Editing a minibinder against reactive intermediate/imine deaminase

The target was reactive intermediate/imine deaminase.

Target sequence: MSTKEIIRSEKAPKAIGPYSVATRFGNLVFTAGQAGLVPETMELAPGGIAAETRQTLNNLINVLEAAGTSFDNALKTTVYLRDMADFAAMNAVYAEFFGATPPARTTIQAAALPKGAAVEIDVVACLES

Starting binder sequence: SKKERIRKLRARLRRLYQILQALEQEEASGELSPAERKYARSFAAQIKARVKRINARIAALKQ

Predicted complex (target, then binder):
Amino acid sequence: MSTKEIIRSEKAPKAIGPYSVATRFGNLVFTAGQAGLVPETMELAPGGIAAETRQTLNNLINVLEAAGTSFDNALKTTVYLRDMADFAAMNAVYAEFFGATPPARTTIQAAALPKGAAVEIDVVACLES
Amino acid sequence: SKKERIRKLRARLRRLYQILQALEQEEASGELSPAERKYARSFAAQIKARVKRINARIAALKQ
Repeated sequence: MSTKEIIRSEKAPKAIGPYSVATRFGNLVFTAGQAGLVPETMELAPGGIAAETRQTLNNLINVLEAAGTSFDNALKTTVYLRDMADFAAMNAVYAEFFGATPPARTTIQAAALPKGAAVEIDVVACLES
Repeated sequence: SKKERIRKLRARLRRLYQILQALEQEEASGELSPAERKYARSFAAQIKARVKRINARIAALKQ
């Protein structure tokens, strides 16, 4: 029987509350939502939706690497936008990070996001079997 | 397989270079504030460091 493991990453924003940046059970990894916080400052990346999306995805790459996996093994992403008008700009940046076999994706507009972020993303990934 | 692993790493390199190109185009636009430009250059440096690490991984797999 698999047991829950807690994943920690020094290269991603530190958790500031009662949550883990990711957990692993069996071959599955679940990340917390990541906003576009710069890990060193805990401030949102300047430059609006494009910069925040890049920083968010870079944070998630670092979390997945700490868990022993990568975006190549991403199964599902969930994208939360503060404003759906940002969809095209978010999507253009998102496309920079995924190749020929992208994960399943849901995108929704949220009433608000932590720290007034423009975007937040979480990921479910697997380990290679 | 080793071949498959190298192929995936090379695909990651191509995506990283696309990110660097996008950042260069944004800087060339003249639309970035000084703070945004400083951030973009710092982010690009992190991407270049990742490129270096991936190239090292590919070289190790070829030994």

Every structure and outcome here was computed, and none was confirmed by experiment.

The first step combined I19V, Y39E and F43I. On the binder's first helix, Ile19 lay against target Glu96 and Phe97. On its second, Tyr39 covered target Val38, Ala45 and Pro46 and hydrogen-bonded to Gln55, while Phe43 rested on target Arg54, Gln55 and Asn58. The edits were predicted to weaken binding greatly, and no reliable pose emerged. Lost nonpolar surface was a likely cause, though no single edit could be blamed.

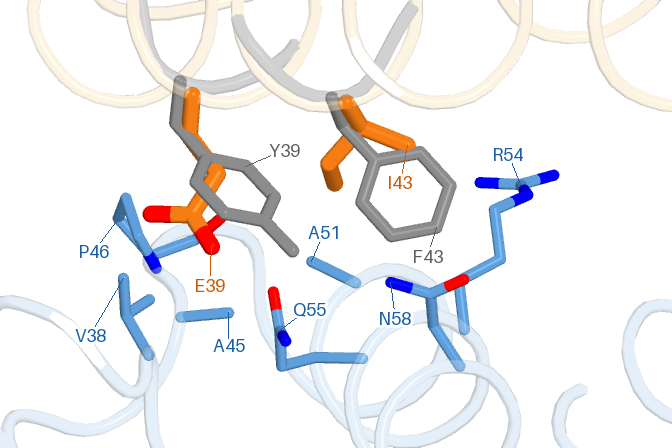
Y39E and F43I overlaid on the earlier pose near target Pro46, Arg54 and Gln55, with old side chains gray, new ones orange and target residues blue. Dashes in these pictures mark polar contacts in a single prediction; only those that persist from model to model count as bonds in the text.

Step 2 made R15S, I19N and A22V in the parent sequence, the best design so far and still the starting one. Binder Arg15 formed a salt bridge with target Asp72 and lay along Phe97, Phe98 and Gly99, near the Ile19 contact, while binder Ala22 grazed target Arg54 and Glu96. With these edits, the modelled hold loosened sharply. The binder could not be placed with confidence, perhaps because short polar side chains covered this patch poorly.

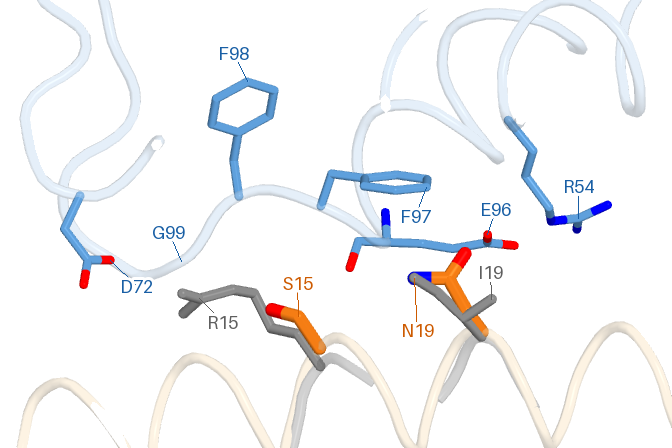
R15S and I19N overlaid on the earlier pose near target Asp72, Glu96 and Phe97.

Step 3 tried R15F alone, replacing the partner of target Asp72. This variant was expected to bind far worse. The ring still met target Phe98 and Gly99, but the Asp72 bridge and Phe97 contact disappeared, as did a bridge between binder Arg50 and target Glu65. Bulk apparently could not substitute for arginine's charge and reach.

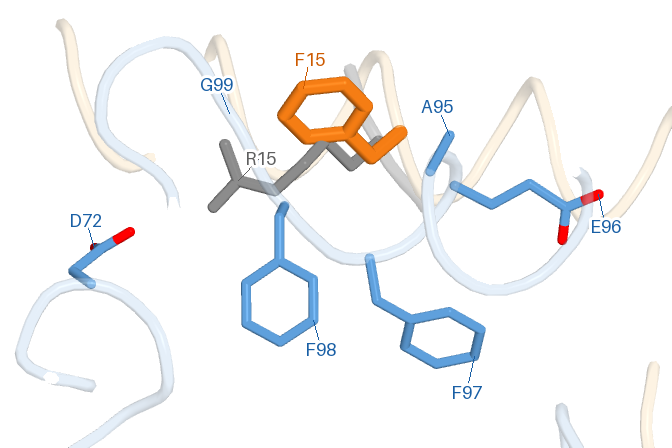
R15F with target Asp72, Phe97, Phe98 and Gly99.

Step 4, F43Q, changed the binder ring resting on target Arg54, Gln55 and Asn58. The predicted outcome was a large decline in binding. No dependable pose remained. Although those target residues are polar, their side chains also offer carbon surfaces, which probably suited a flat ring better than a flexible amide.

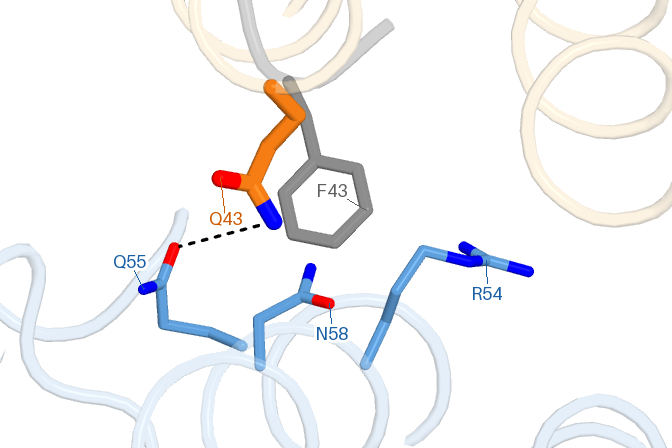
F43Q with target Arg54, Gln55 and Asn58.

Step 5 introduced I19T where the binder met target Glu96 and Phe97. In the computational screen, it weakened binding severely and left the pose uncertain. Threonine keeps isoleucine's branching but is smaller and carries a hydroxyl, which may have been costly to bury beside the target's ring.

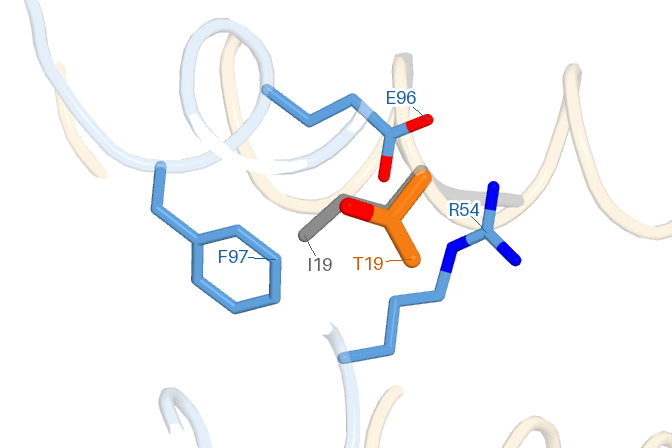
I19T overlaid on the earlier pose near target Arg54, Glu96 and Phe97.

Step 6 joined I19M, at that same site, with A35F and E36T on the second helix. Binder Ala35 skimmed target Pro46, and binder Glu36 lay against target Pro46 and Gly47. The predicted grip became much looser. Met19 touched target Arg54 and Phe97 but not Glu96, while Phe35 and Thr36 both met Pro46 and the Gly47 contact vanished. A poorer fit at either site could have been responsible.

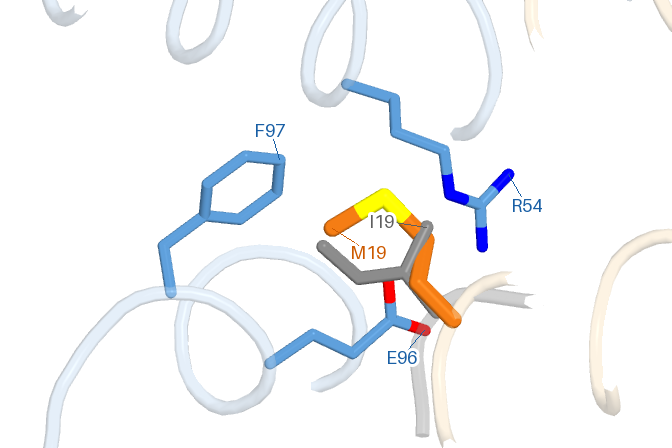
I19M with target Arg54, Glu96 and Phe97.

Step 7 made F43L, again over target Arg54, Gln55 and Asn58. The variant bound far worse in the prediction, with no trustworthy pose. Since leucine is also hydrophobic, the position seemed to need the size or flat face of phenylalanine as well.

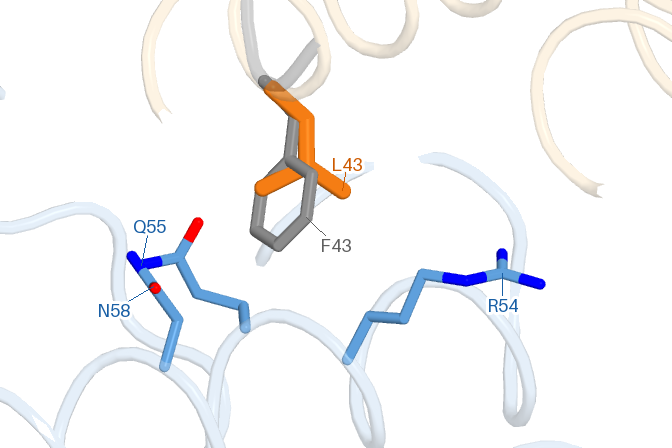
F43L overlaid on the earlier pose near target Arg54, Gln55 and Asn58.

Step 8 brought together R15N, I47L and R50H. Binder Arg15 paired with target Asp72. On the binder's second helix, Ile47 brushed target Asn58, and Arg50 hydrogen-bonded to target Asn58 and Asn62 while bridging to Glu65. The computed result was a steep drop in binding, with no settled pose. Replacing the long, charged arginines plausibly removed salt bridges from both helices, though the edits' effects could not be separated.

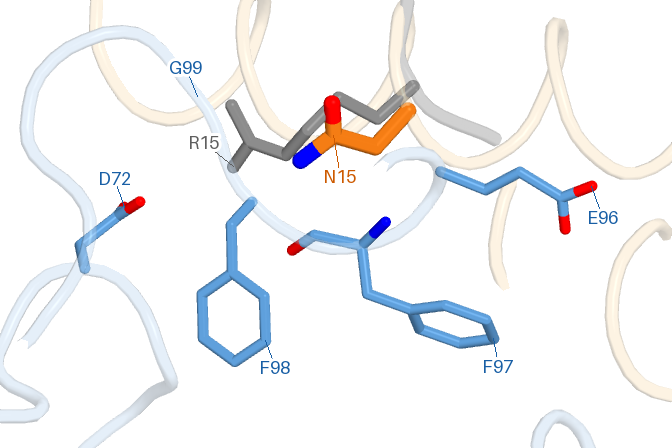
R15N overlaid on the earlier pose near target Asp72, Phe97 and Phe98.

Step 9, K8S, replaced a first-helix lysine that paired with target Glu128. It was predicted to leave binding about the same, and it was not kept. Ser8 hydrogen-bonded to target Asp72 instead, so either the new bond compensated or the old bridge had contributed little.

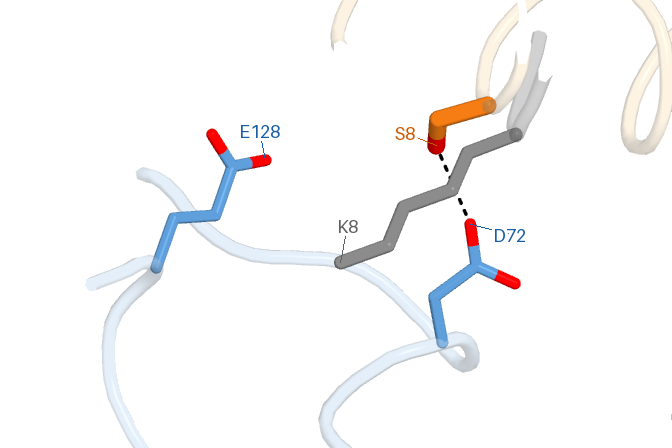
K8S with target Asp72 and Glu128.

Step 10 combined E36K, F43A and R53E on the second helix. Glu36 had touched target Pro46 and Gly47, Phe43 had covered the target helix around Gln55, and Arg53 had sat near the like-charged target Lys11. The modelled hold slackened greatly, and the binder's placement was unclear. Any relief of repulsion was probably outweighed by losing the ring, given the earlier single edits of Phe43.

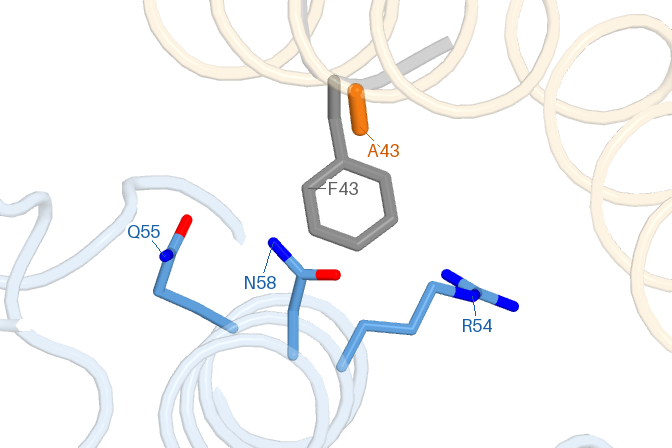
F43A overlaid on the earlier pose near target Arg54, Gln55 and Asn58.

Step 11, R41E, reversed a second-helix charge that had no lasting contact with the target. The variant was expected to bind worse. Glu41 had no stable partner on the target either, so the contacts did not explain the result.

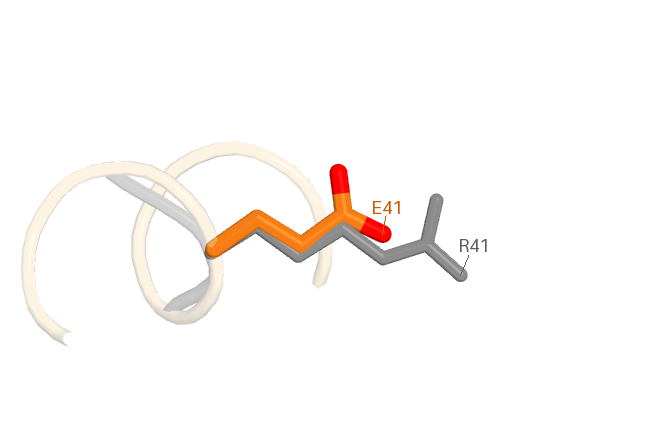
R41E, with no target residue near enough to draw.

Step 12 made Y39W in the still unchanged parent sequence, where tyrosine touched target Val38, Ala45 and Pro46 and hydrogen-bonded to Gln55. The predicted outcome was a large improvement in binding, and the variant became the parent sequence. Trp39 gave up Val38, kept the other contacts, and reached target Ala51 and Arg54. Its larger ring system likely spanned the target's loop and neighbouring helix more fully while still offering a hydrogen-bond donor.

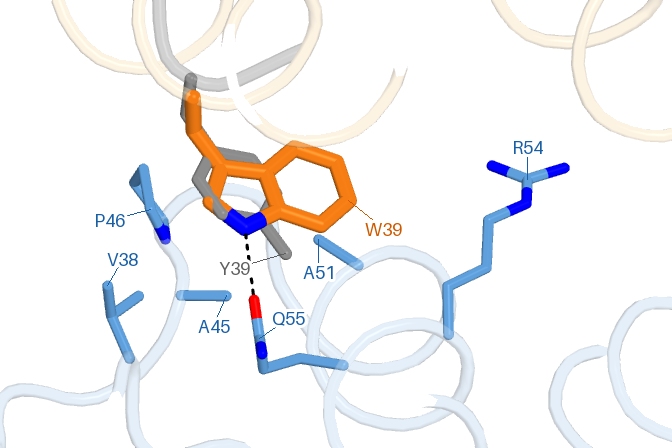
Y39W with target Val38, Ala45, Pro46, Ala51, Arg54 and Gln55.

Step 13 tried L13V, L16F and A22K on the first helix. Neither leucine had consistently touched the target, and Ala22 only grazed target Arg54 and Glu96. The edits were predicted to strengthen binding, and all three joined Y39W in the parent sequence. Phe16 now lay against target Ile61, Lys22 ran alongside target Glu96 and formed a salt bridge with it, and Val13 made no regular contact. Both the added packing and the charge pair could have helped, but neither was tested alone.

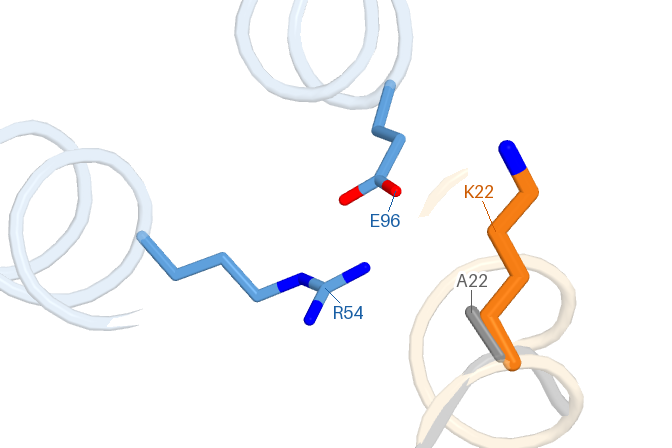
A22K with target Arg54 and Glu96.

Step 14 combined L23I, R50K and R53M. Binder Leu23, on the first helix, leaned on target Arg54. Binder Arg50 engaged target Asn58, Ile61, Asn62 and Glu65, and binder Arg53, though near target Lys11, now also bridged to Glu65. With these edits, the computed hold loosened greatly. Ile23 scarcely reached Arg54, Lys50 lost the hydrogen bond to Asn58, and Met53 lost the bridge. Together these losses seemed to outweigh removing a positive charge near Lys11.

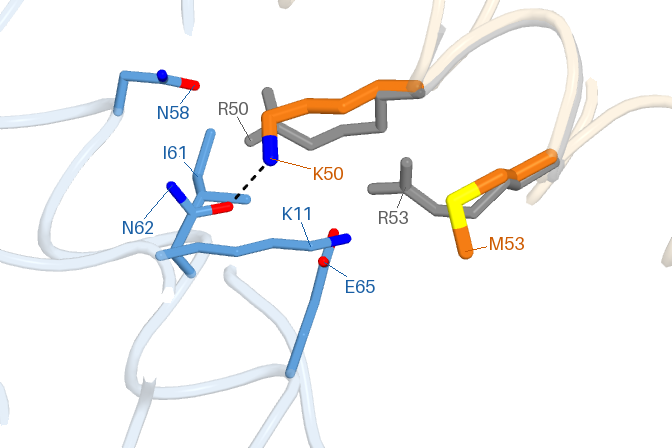
R50K and R53M with target Lys11, Asn58, Ile61, Asn62 and Glu65.

Step 15, L20V, shortened a first-helix residue with no persistent target contact. The variant was expected to bind about as well, and the parent sequence stayed. Val20 also remained off the interface. Elsewhere, binder Phe43 gained contact with target Gln55 and binder Lys22 approached the like-charged target Arg54, shifts that may have been minor or cancelled out.

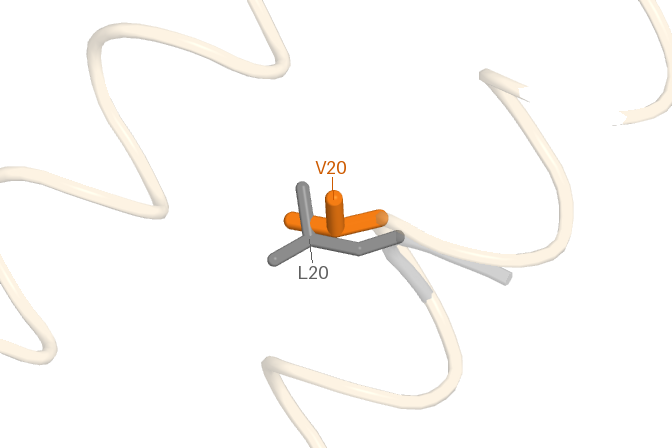
L20V, with no target residue near enough to draw.

Step 16 made E31K in the binder's connecting loop, at a residue without a stable target partner. The predicted outcome was essentially no change in binding, and the edit was dropped. Lys31 found no partner either, which probably explained the tolerance.

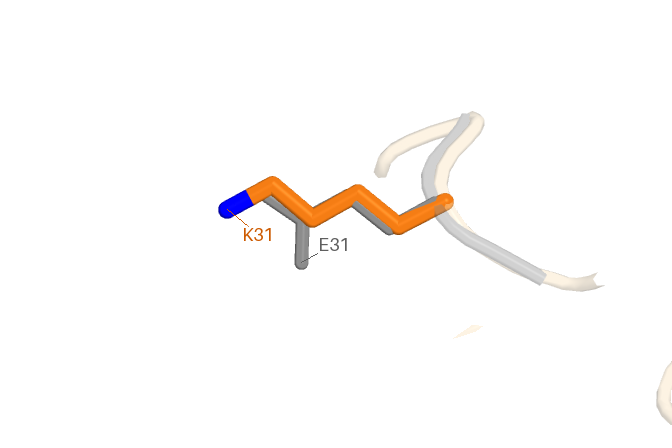
E31K, with no target residue close enough to show.

Step 17, E24A, trimmed a first-helix glutamate that did not regularly touch the target. In the computational screen, binding stayed about level, and the parent sequence was retained. Alanine likewise made no lasting contact and generally suits helices, so little was likely disturbed.

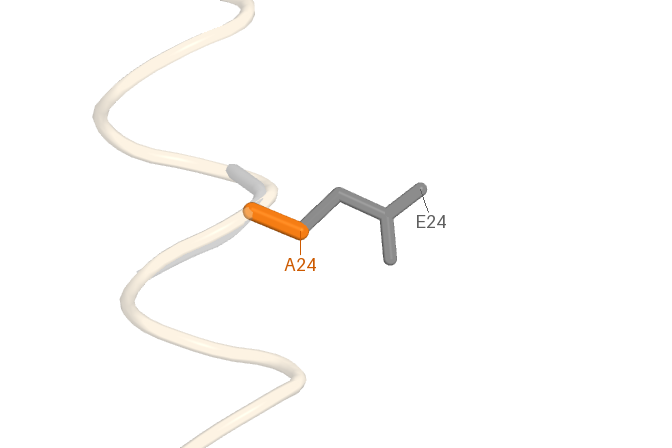
E24A, with no target residue within drawing range.

Step 18 combined R10E on the first helix with A35G and N55E on the second. Of the old residues, only Ala35 steadily touched the target, at Pro46. The modelled hold was about unchanged, and the edits were not carried forward. Gly35 only brushed Pro46 and neither glutamate engaged the target, suggesting that the alanine's small contact mattered little.

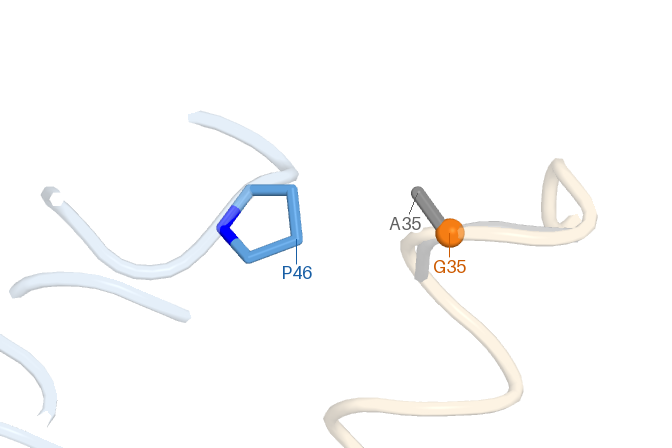
A35G with target Pro46.

The best design overall came from step 13. It carried L13V, L16F, A22K and Y39W, and was predicted to bind far better than the start, with a confidently modelled interface.

Final binder sequence: SKKERIRKLRARVRRFYQILQKLEQEEASGELSPAERKWARSFAAQIKARVKRINARIAALKQ

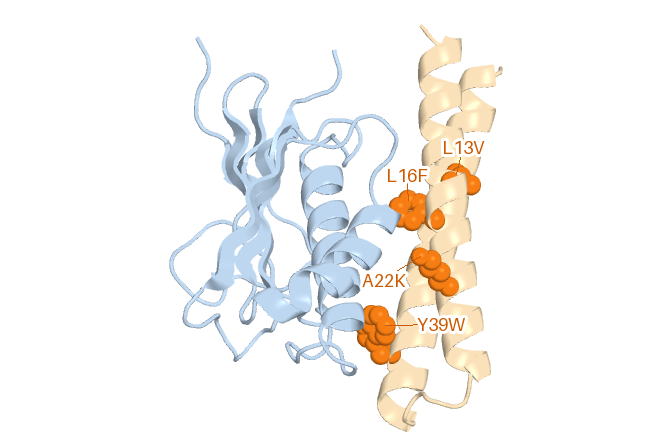
The whole final complex, with the target pale blue, the binder pale orange and side chains that differ from the start as orange spheres.

For this target, the predictions favored aromatic anchors on the binder's second helix. Tryptophan at position 39 gave the clearest gain, reaching from target Ala45 and Pro46 to Ala51, Arg54 and Gln55. Position 43 favored phenylalanine against target Arg54 and Asn58. On the first helix, they favored nonpolar isoleucine at 19 against target Glu96 and Phe97, and arginine at 15 to reach target Asp72. Phe16 against target Ile61 and Lys22 beside target Glu96 were favored as part of a group.

Around that core, the best model paired binder Arg12 with target Ser70 and Asp72, binder Leu23 and Glu26 with target Arg54, and binder Arg50 with target Asn58, Asn62 and Glu65, the last shared with binder Arg53. None of these was edited alone. The predictions argued against smaller, nonaromatic residues at 43, polar residues at 19 and removing the charge at 15, and less directly against replacing Arg50. Positions away from the interface were mostly tolerant, although R41E showed that a charge reversal could cost predicted binding even there.